# Side-chain swaps in an antibody against a Bradyrhizobium DUF4325 protein

The starting design was an antibody Fv set against a DUF4325 domain-containing protein from Bradyrhizobium.

Target: MTTVIDIGRDFSRTPGGRLISDGPFSGQLFRDRTLAPALKDAVARGEKVTVVLDGPRGYLSSFLEEAFGGLVRFRVFDQKQLSGALEIVARDPFYEPYKRLALRYISEAKPSAIAAG

Starting design: VH: EVQLQESGPSLVKPSQTLSLTCSVTGDSISRNIWSWIRKFPGNKLEYMGYILVDRFTSYHPSLKSRISITRDTSKNQYYLQLNSVTTEDTATYYCARHPLDYWGQGTSVTVSS VL: DIVLTQSPATLSVTPGDSVSLSCRASQSVRIYLHWYQQKSHESPRLLIKYAKNLESGIPSRFSGSGSGTDFTLSINSVETEDFGMYFCQQAYSYLYTFGGGTKLEIK

Predicted complex (target, then binder):
Amino acid sequence: MTTVIDIGRDFSRTPGGRLISDGPFSGQLFRDRTLAPALKDAVARGEKVTVVLDGPRGYLSSFLEEAFGGLVRFRVFDQKQLSGALEIVARDPFYEPYKRLALRYISEAKPSAIAAG
Amino acid sequence: EVQLQESGPSLVKPSQTLSLTCSVTGDSISRNIWSWIRKFPGNKLEYMGYILVDRFTSYHPSLKSRISITRDTSKNQYYLQLNSVTTEDTATYYCARHPLDYWGQGTSVTVSS
Amino acid sequence: DIVLTQSPATLSVTPGDSVSLSCRASQSVRIYLHWYQQKSHESPRLLIKYAKNLESGIPSRFSGSGSGTDFTLSINSVETEDFGMYFCQQAYSYLYTFGGGTKLEIK
């Protein structure tokens, strides 16, 4: 069974920057309110979360790094858990560079000494 | 309302580096993907590559060893560098927003001794 | 590379004629095919995206059709402002490629 998160439909057609303090629809907000809770349930049940990137006009790199790289940086999940539970989808090839960048942020992320709240 | 404008030299000698600037107004280069395209004599168009963020680029395989696309978000500009040019690099160069919905006016570059 | 072959290379018509321009891809690009117009001394202008979606501000006499490997741009009742070059471009691959173009000229 797979949970589908469609960012353009379910979150925002205009995703913002990095942190909640930077403005609306931030990568932090998406991670904390939507993505991490869905992944927590999926990992516990041995299921997957599919994130669809289509819909928005584009993404700031800071949004993608905070939403996806931040899962690892704040020790919410490690890369092995994410490879089993998370699928990032770009249906329109327009979004493929954003998918590649999000995956790069996950793979390069290092857990920080300060855990996410 | 998105506008792109190319600037740079119109004449470059063989073996030198071609350097072009794209100035963008009406959109932030931090949000979208930004491209360089060139049109050869004879109307052949070639997609040269794009930049999404610093050091996150994709280039035409035939250009990979000599092309660099960079950006300066504080100036809202991005750049093309093409090393070791030959007369075969003579073309009109365009900057464009991905998915090529807005194009600059184009700048004609001749590579000649 | 995905090769796009446009035909005819040149199409000579009288204003008021209706025309069709062909673009054939070397492999399926599904619906990720766009059409551009380029007039003398101008940059390319996006006409149609995703094979058949007319871009805002483009006259309704332009239309597109096709999917997969065979695509057509149609102009119903050509106007004098329509003469120029027409290019197809595939956006299926990150390595975008363009067709060789069709020149639409006055007879």

All structures and binding outcomes here were predicted by a model, and none was measured. Numbering is sequential along each chain; antibody residues are marked heavy or light, and unmarked residues are the target's.

Heavy Ile33, Tyr50, Leu52 and Phe56 covered a helical patch comprising Pro97, Tyr98, Leu101 and the stems of Arg100 and Arg104. Heavy His98 and Pro99 met Phe94, while light Tyr32 and Tyr50 held the Arg91–Pro93 stretch. Each mutant was built on the best design so far, the template, and compared with it.

## Heavy R31G + light A91Y

Following these swaps, the target was predicted to be bound about as well as by the template. Heavy Arg31, in CDR-H1, had rested on Leu60, which glycine only grazed. Light Tyr91, in CDR-L3, reached Pro93 more fully than alanine had. Loss and gain may have cancelled, and the template stayed.

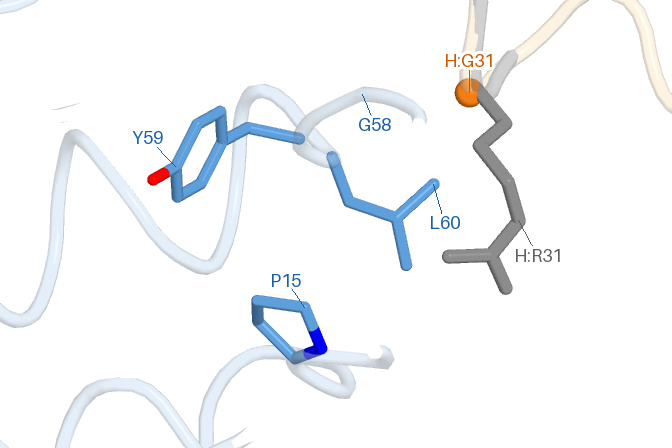
Heavy R31G near Tyr59 and Leu60, with the old side chain gray, the new orange and target residues blue. These views use one predicted model apiece and draw its polar contacts as dashes; the description keeps to bonds found in a majority of the models.

## Heavy S30R + V53T

This mutant showed improved predicted binding and became the template. Heavy Arg30, like the serine, only brushed Leu60 and Ser61. Heavy Thr53, a polar counterpart of valine in CDR-H2, kept Leu101 but eased off Ser61. Neither explained the gain directly, though light Tyr94 gained packing and a hydrogen bond with Arg100.

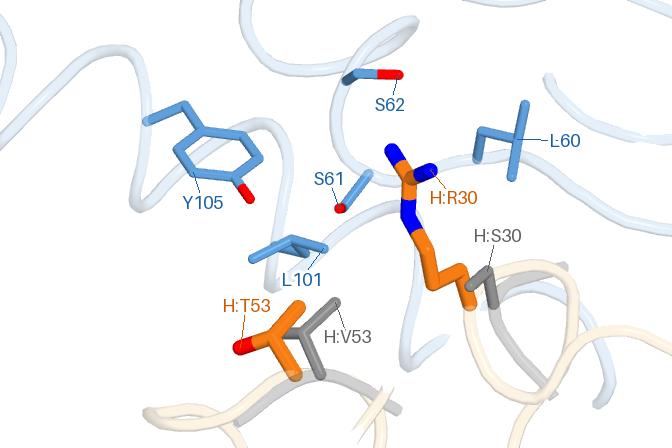
Heavy S30R + V53T beside Leu60, Ser61 and Leu101.

## Heavy N32L + light Y32I

These swaps were expected to weaken the complex greatly and were dropped. Heavy position 32 remained peripheral. In CDR-L1, light Tyr32 had covered Asp92 and Pro93, whereas isoleucine reached only Pro93, and light Tyr94 lost Arg100. A branched side chain may have been a poor substitute for the broad ring.

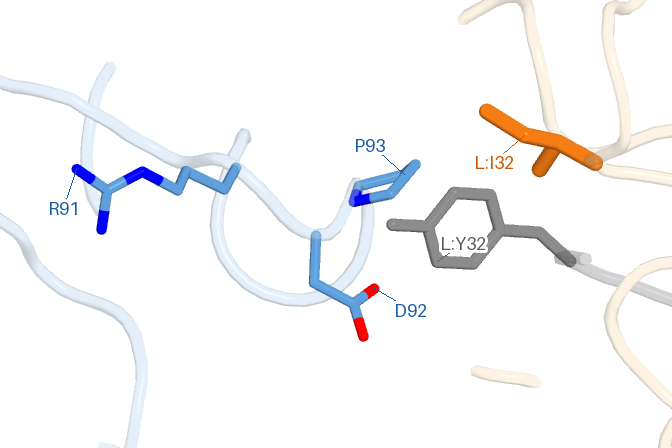
Light Y32I beside Arg91, Asp92 and Pro93.

## Light Y92Q + Y94V

With these CDR-L3 swaps, the target was predicted to be bound better, and both were carried forward. Light position 92 skimmed Pro93 before and after. Light Val94 gave up tyrosine's contacts with Glu96 and Arg100, hydrogen bond included, and settled against Pro97. That nonpolar pairing may have helped, but its share was not isolated.

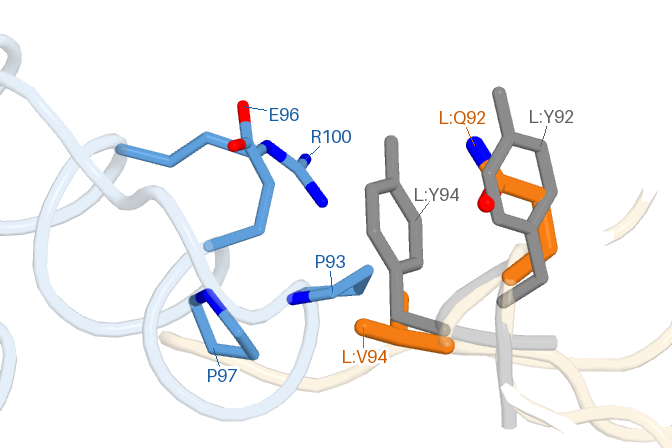
Light Y92Q + Y94V near Pro93, Glu96, Pro97 and Arg100.

## Heavy I33R + P99I

This mutant showed sharply reduced predicted binding and was discarded. Heavy Ile33 had lain against Pro97 and Tyr98, and heavy Pro99, in CDR-H3, against Phe94. The model could no longer place the antibody reliably. Putting a charge on the hydrophobic patch was a plausible cause, as was altering the loop's backbone.

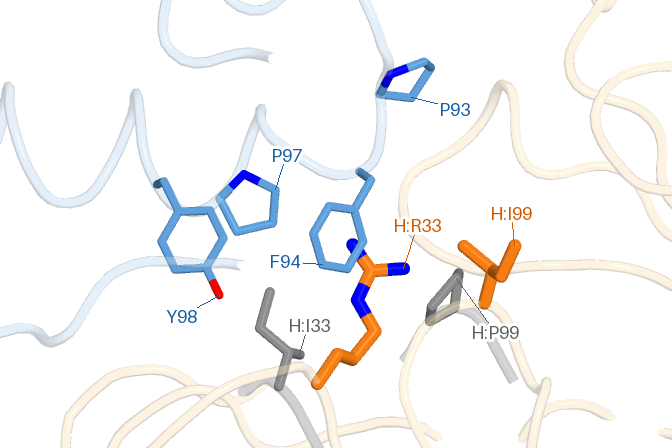
Heavy I33R + P99I with Phe94, Pro97 and Tyr98.

## Heavy T53F + H98Y

This pair was expected to weaken the complex, so the template stood. Heavy Phe53 pressed on Ser61 and Leu101, which threonine now only grazed. Heavy Tyr98 kept histidine's Phe94 contact, reached Pro97 and hydrogen-bonded to the backbone of Pro93 and Phe94. However, heavy Phe56 lost Pro97, and heavy Arg31 lost a backbone hydrogen bond to the target's Tyr98. The larger rings may have displaced their neighbors.

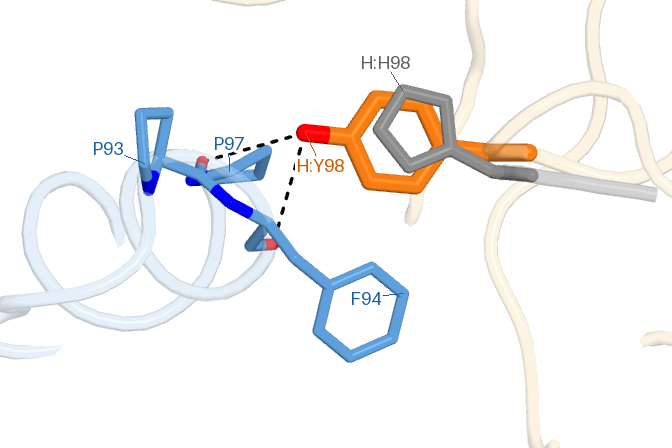
Heavy H98Y beside Pro93, Phe94 and Pro97.

## Heavy I33L + light Y32P

After these swaps, the target was predicted to be bound far worse, and neither was kept. No dependable binding pose emerged. Leucine preserved heavy Ile33's hydrophobicity but changed the shape offered to Pro97 and Tyr98, while proline removed the light-chain ring over Asp92 and Pro93. Either could have been responsible.

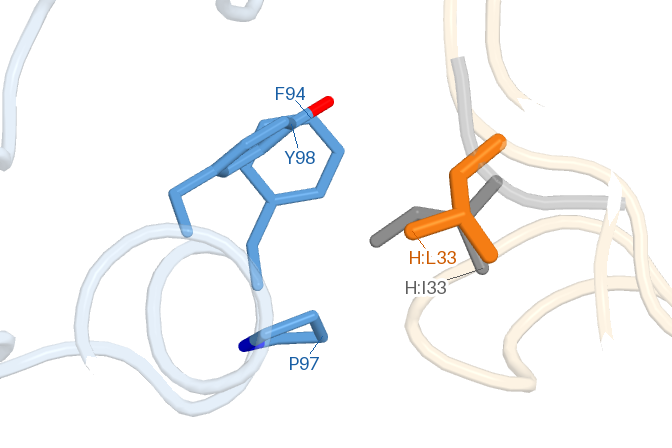
Heavy I33L with Phe94, Pro97 and Tyr98.

## Heavy R55G + F56Y

This CDR-H2 mutant showed much poorer predicted binding and was set aside. Heavy Arg55's backbone hydrogen bond to Arg104 vanished with glycine. Heavy Phe56 had spanned Pro97, Arg100, Leu101 and Arg104, but tyrosine retained only Arg104. Glycine may have loosened the loop, or the added hydroxyl may have fitted poorly.

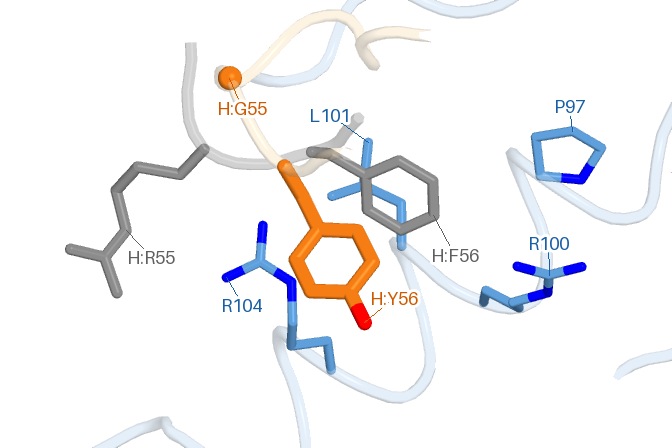
Heavy R55G + F56Y along Pro97, Arg100, Leu101 and Arg104.

## Heavy F56V + light V94R

These swaps were expected to weaken the complex severely and were not retained. Heavy Val56 scarcely reached Leu101 and Arg104, and heavy Arg55 lost its hydrogen bond. Light Arg94 traded valine's Pro97 contact for Arg100, bringing two positive charges together. Lost packing and repulsion probably outweighed a new hydrogen bond from light Tyr32 to Arg91's backbone.

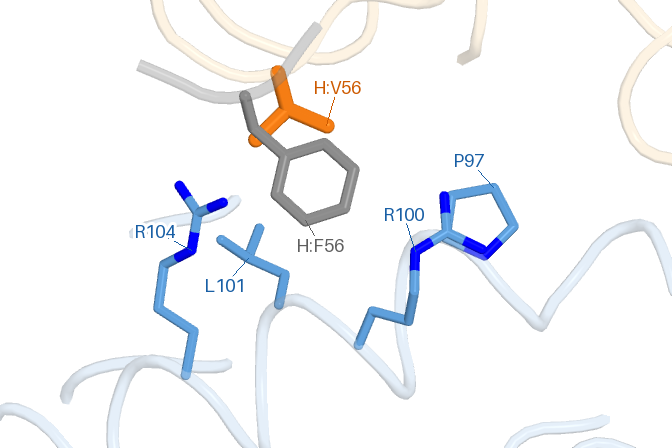
Heavy F56V facing Pro97, Arg100, Leu101 and Arg104.

## Heavy R31Y + F56N

Following this pair, the target was predicted to be bound worse, leaving the template in place. Heavy Tyr31 kept arginine's Leu60 contact but not the backbone hydrogen bond to the target's Tyr98. Small, polar heavy Asn56 made only glancing contact with Pro97 and Leu101, likely leaving exposed the surface that phenylalanine had covered.

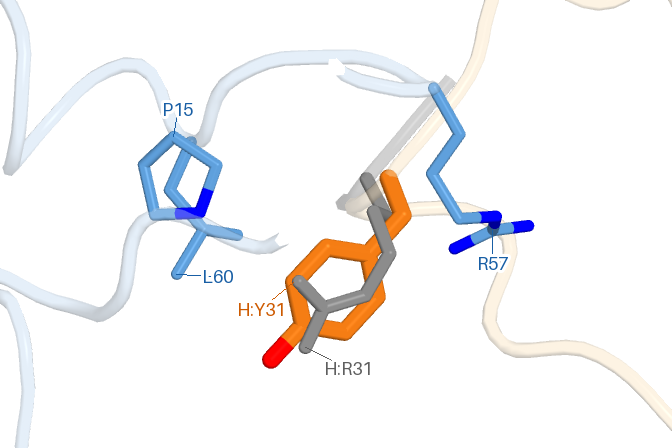
Heavy R31Y near Pro15, Arg57 and Leu60.

## Heavy S58Y + P99R

This mutant showed improved predicted binding and became the template. Heavy position 58, in CDR-H2, made no lasting contact with either side chain. Heavy Arg99 preserved proline's packing against Phe94 and added a hydrogen bond to Tyr95, a good use of its long stem and polar tip. That plausibly drove the gain, although light Val94 left Pro97 and heavy Arg31 lost its backbone hydrogen bond.

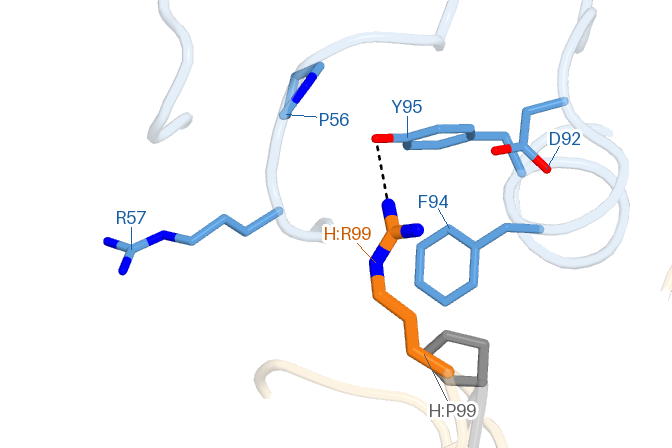
Heavy P99R beside Asp92, Phe94 and Tyr95.

## Heavy L52I + F56I

These swaps were expected to weaken the complex greatly and were dropped. Heavy Ile52 kept leucine's partners, Pro97, Tyr98 and Leu101, while heavy Ile56 kept phenylalanine's except Pro97. Heavy Arg31 gained contacts with Pro15 and Gly58 but approached the like-charged Arg57. These modest shifts did not fully explain the loss; shape probably mattered beyond hydrophobicity.

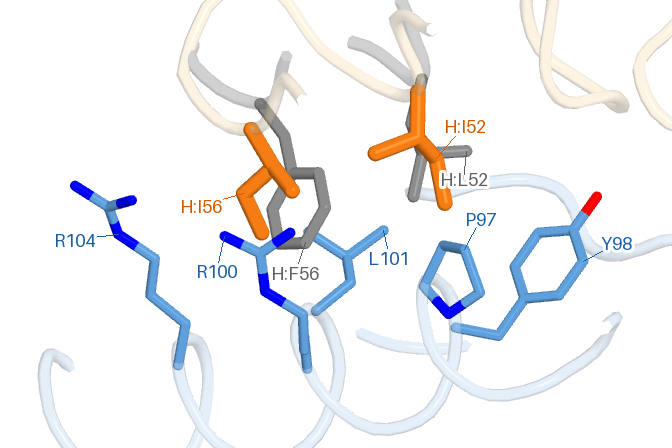
Heavy L52I + F56I against Pro97, Tyr98, Leu101 and Arg104.

## Heavy Y50R + light Y32R

With these arginines, the target was predicted to be bound far worse, and the template stayed. The tyrosines had covered Pro97 and Asp92–Pro93, respectively, but the mutant docked differently. Heavy Arg50 grazed Ile20, while light Arg32 lay on Leu19, near Arg18, and formed a salt bridge with Asp22. That bridge apparently could not replace the original aromatic packing.

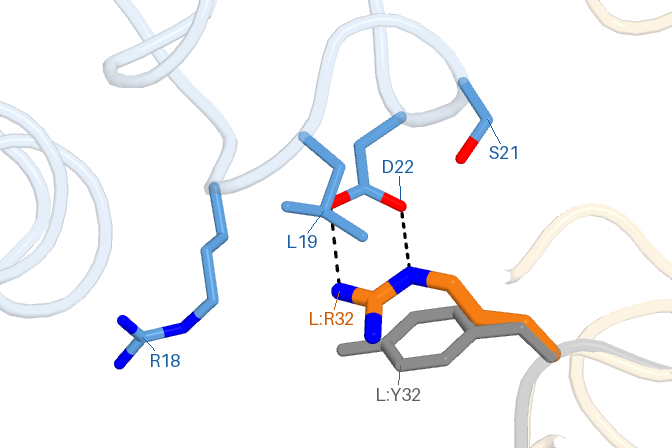
Light Y32R near Arg18, Leu19 and Asp22, with the old binder laid onto the new pose.

## Light R30F + Y32W

This CDR-L1 mutant showed essentially unchanged predicted binding and was not adopted. Light Arg30 had skimmed Arg91 and Pro93, whereas phenylalanine made no steady contact. Light Trp32 retained tyrosine's hold on Asp92 and Pro93 and extended to Arg91. Unlike isoleucine, proline or arginine, it preserved an aromatic face, which may explain the tolerance.

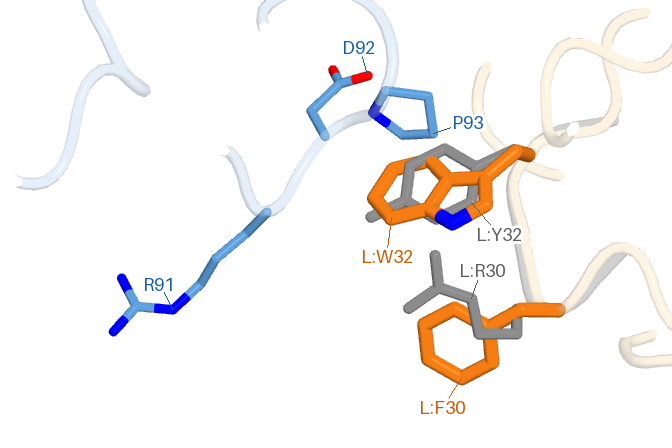
Light R30F + Y32W by Arg91, Asp92 and Pro93.

## Heavy R30S + R99P

These reversions were expected to weaken the complex, so both arginines stayed. Heavy Arg30 had by now settled on Leu60, which serine merely brushed. Heavy Pro99 still met Phe94 but could not hydrogen-bond to Tyr95, although heavy His98 gained a bond to Phe94's backbone. This supported the arginines as a pair without separating their contributions.

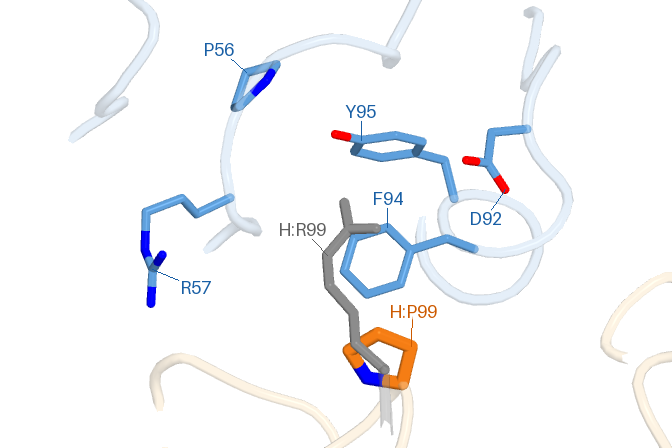
Heavy R99P beside Asp92, Phe94 and Tyr95.

## Heavy D54E + light V94Y

Following these swaps, the target was predicted to be bound about equally well, and the template remained. Heavy position 54, in CDR-H2, stayed clear of the target with either acid. Light Val94 no longer had a steady contact, and tyrosine only grazed Arg100, suggesting that this position contributed little in this template.

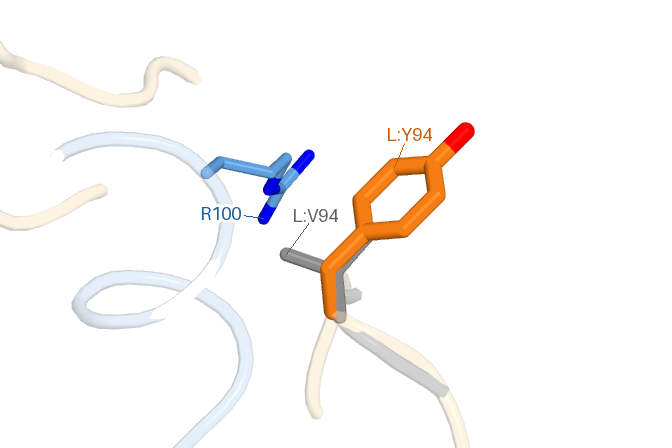
Light V94Y near Arg100.

## The final design and what the target wanted

The best design carried heavy S30R + V53T + S58Y + P99R and light Y92Q + Y94V. It was predicted to bind far better than the start, with a confidently modelled interface.

Final design: VH: EVQLQESGPSLVKPSQTLSLTCSVTGDSIRRNIWSWIRKFPGNKLEYMGYILTDRFTYYHPSLKSRISITRDTSKNQYYLQLNSVTTEDTATYYCARHRLDYWGQGTSVTVSS VL: DIVLTQSPATLSVTPGDSVSLSCRASQSVRIYLHWYQQKSHESPRLLIKYAKNLESGIPSRFSGSGSGTDFTLSINSVETEDFGMYFCQQAQSVLYTFGGGTKLEIK

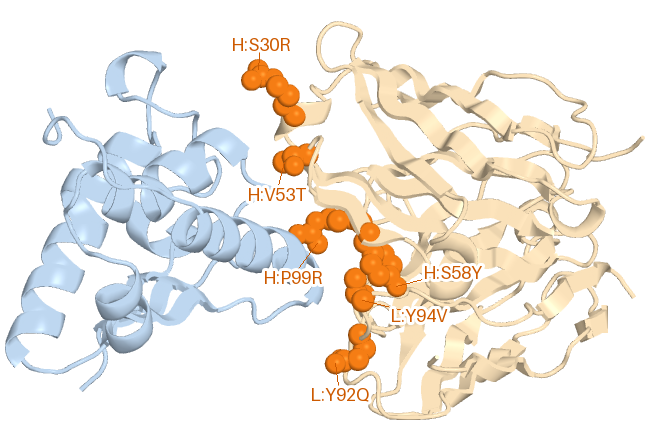
The final complex, with the target pale blue, the binder pale orange and side chains differing from the start as orange spheres.

Because swaps came in pairs, individual preferences remained inferences. The predictions favored a closely fitted hydrophobic core over Pro97, Tyr98 and Leu101, built from heavy Ile33, Tyr50, Leu52 and Phe56. Every mutant that replaced one of these fared worse, even with similar chemistry.

Around that core, they favored an aromatic ring at light position 32 over Asp92 and Pro93, with light Tyr50 hydrogen-bonding to Asp92. They also favored heavy Arg30 at Leu60, heavy Arg55's backbone bond to Arg104, heavy His98 at Phe94, and heavy Arg99 both packing against Phe94 and bonding to Tyr95.

They argued against charge in the core, positive charge beside Arg100, and bulky rings at heavy positions 53 and 98 together. Added contacts were no advantage when the core packing was disturbed.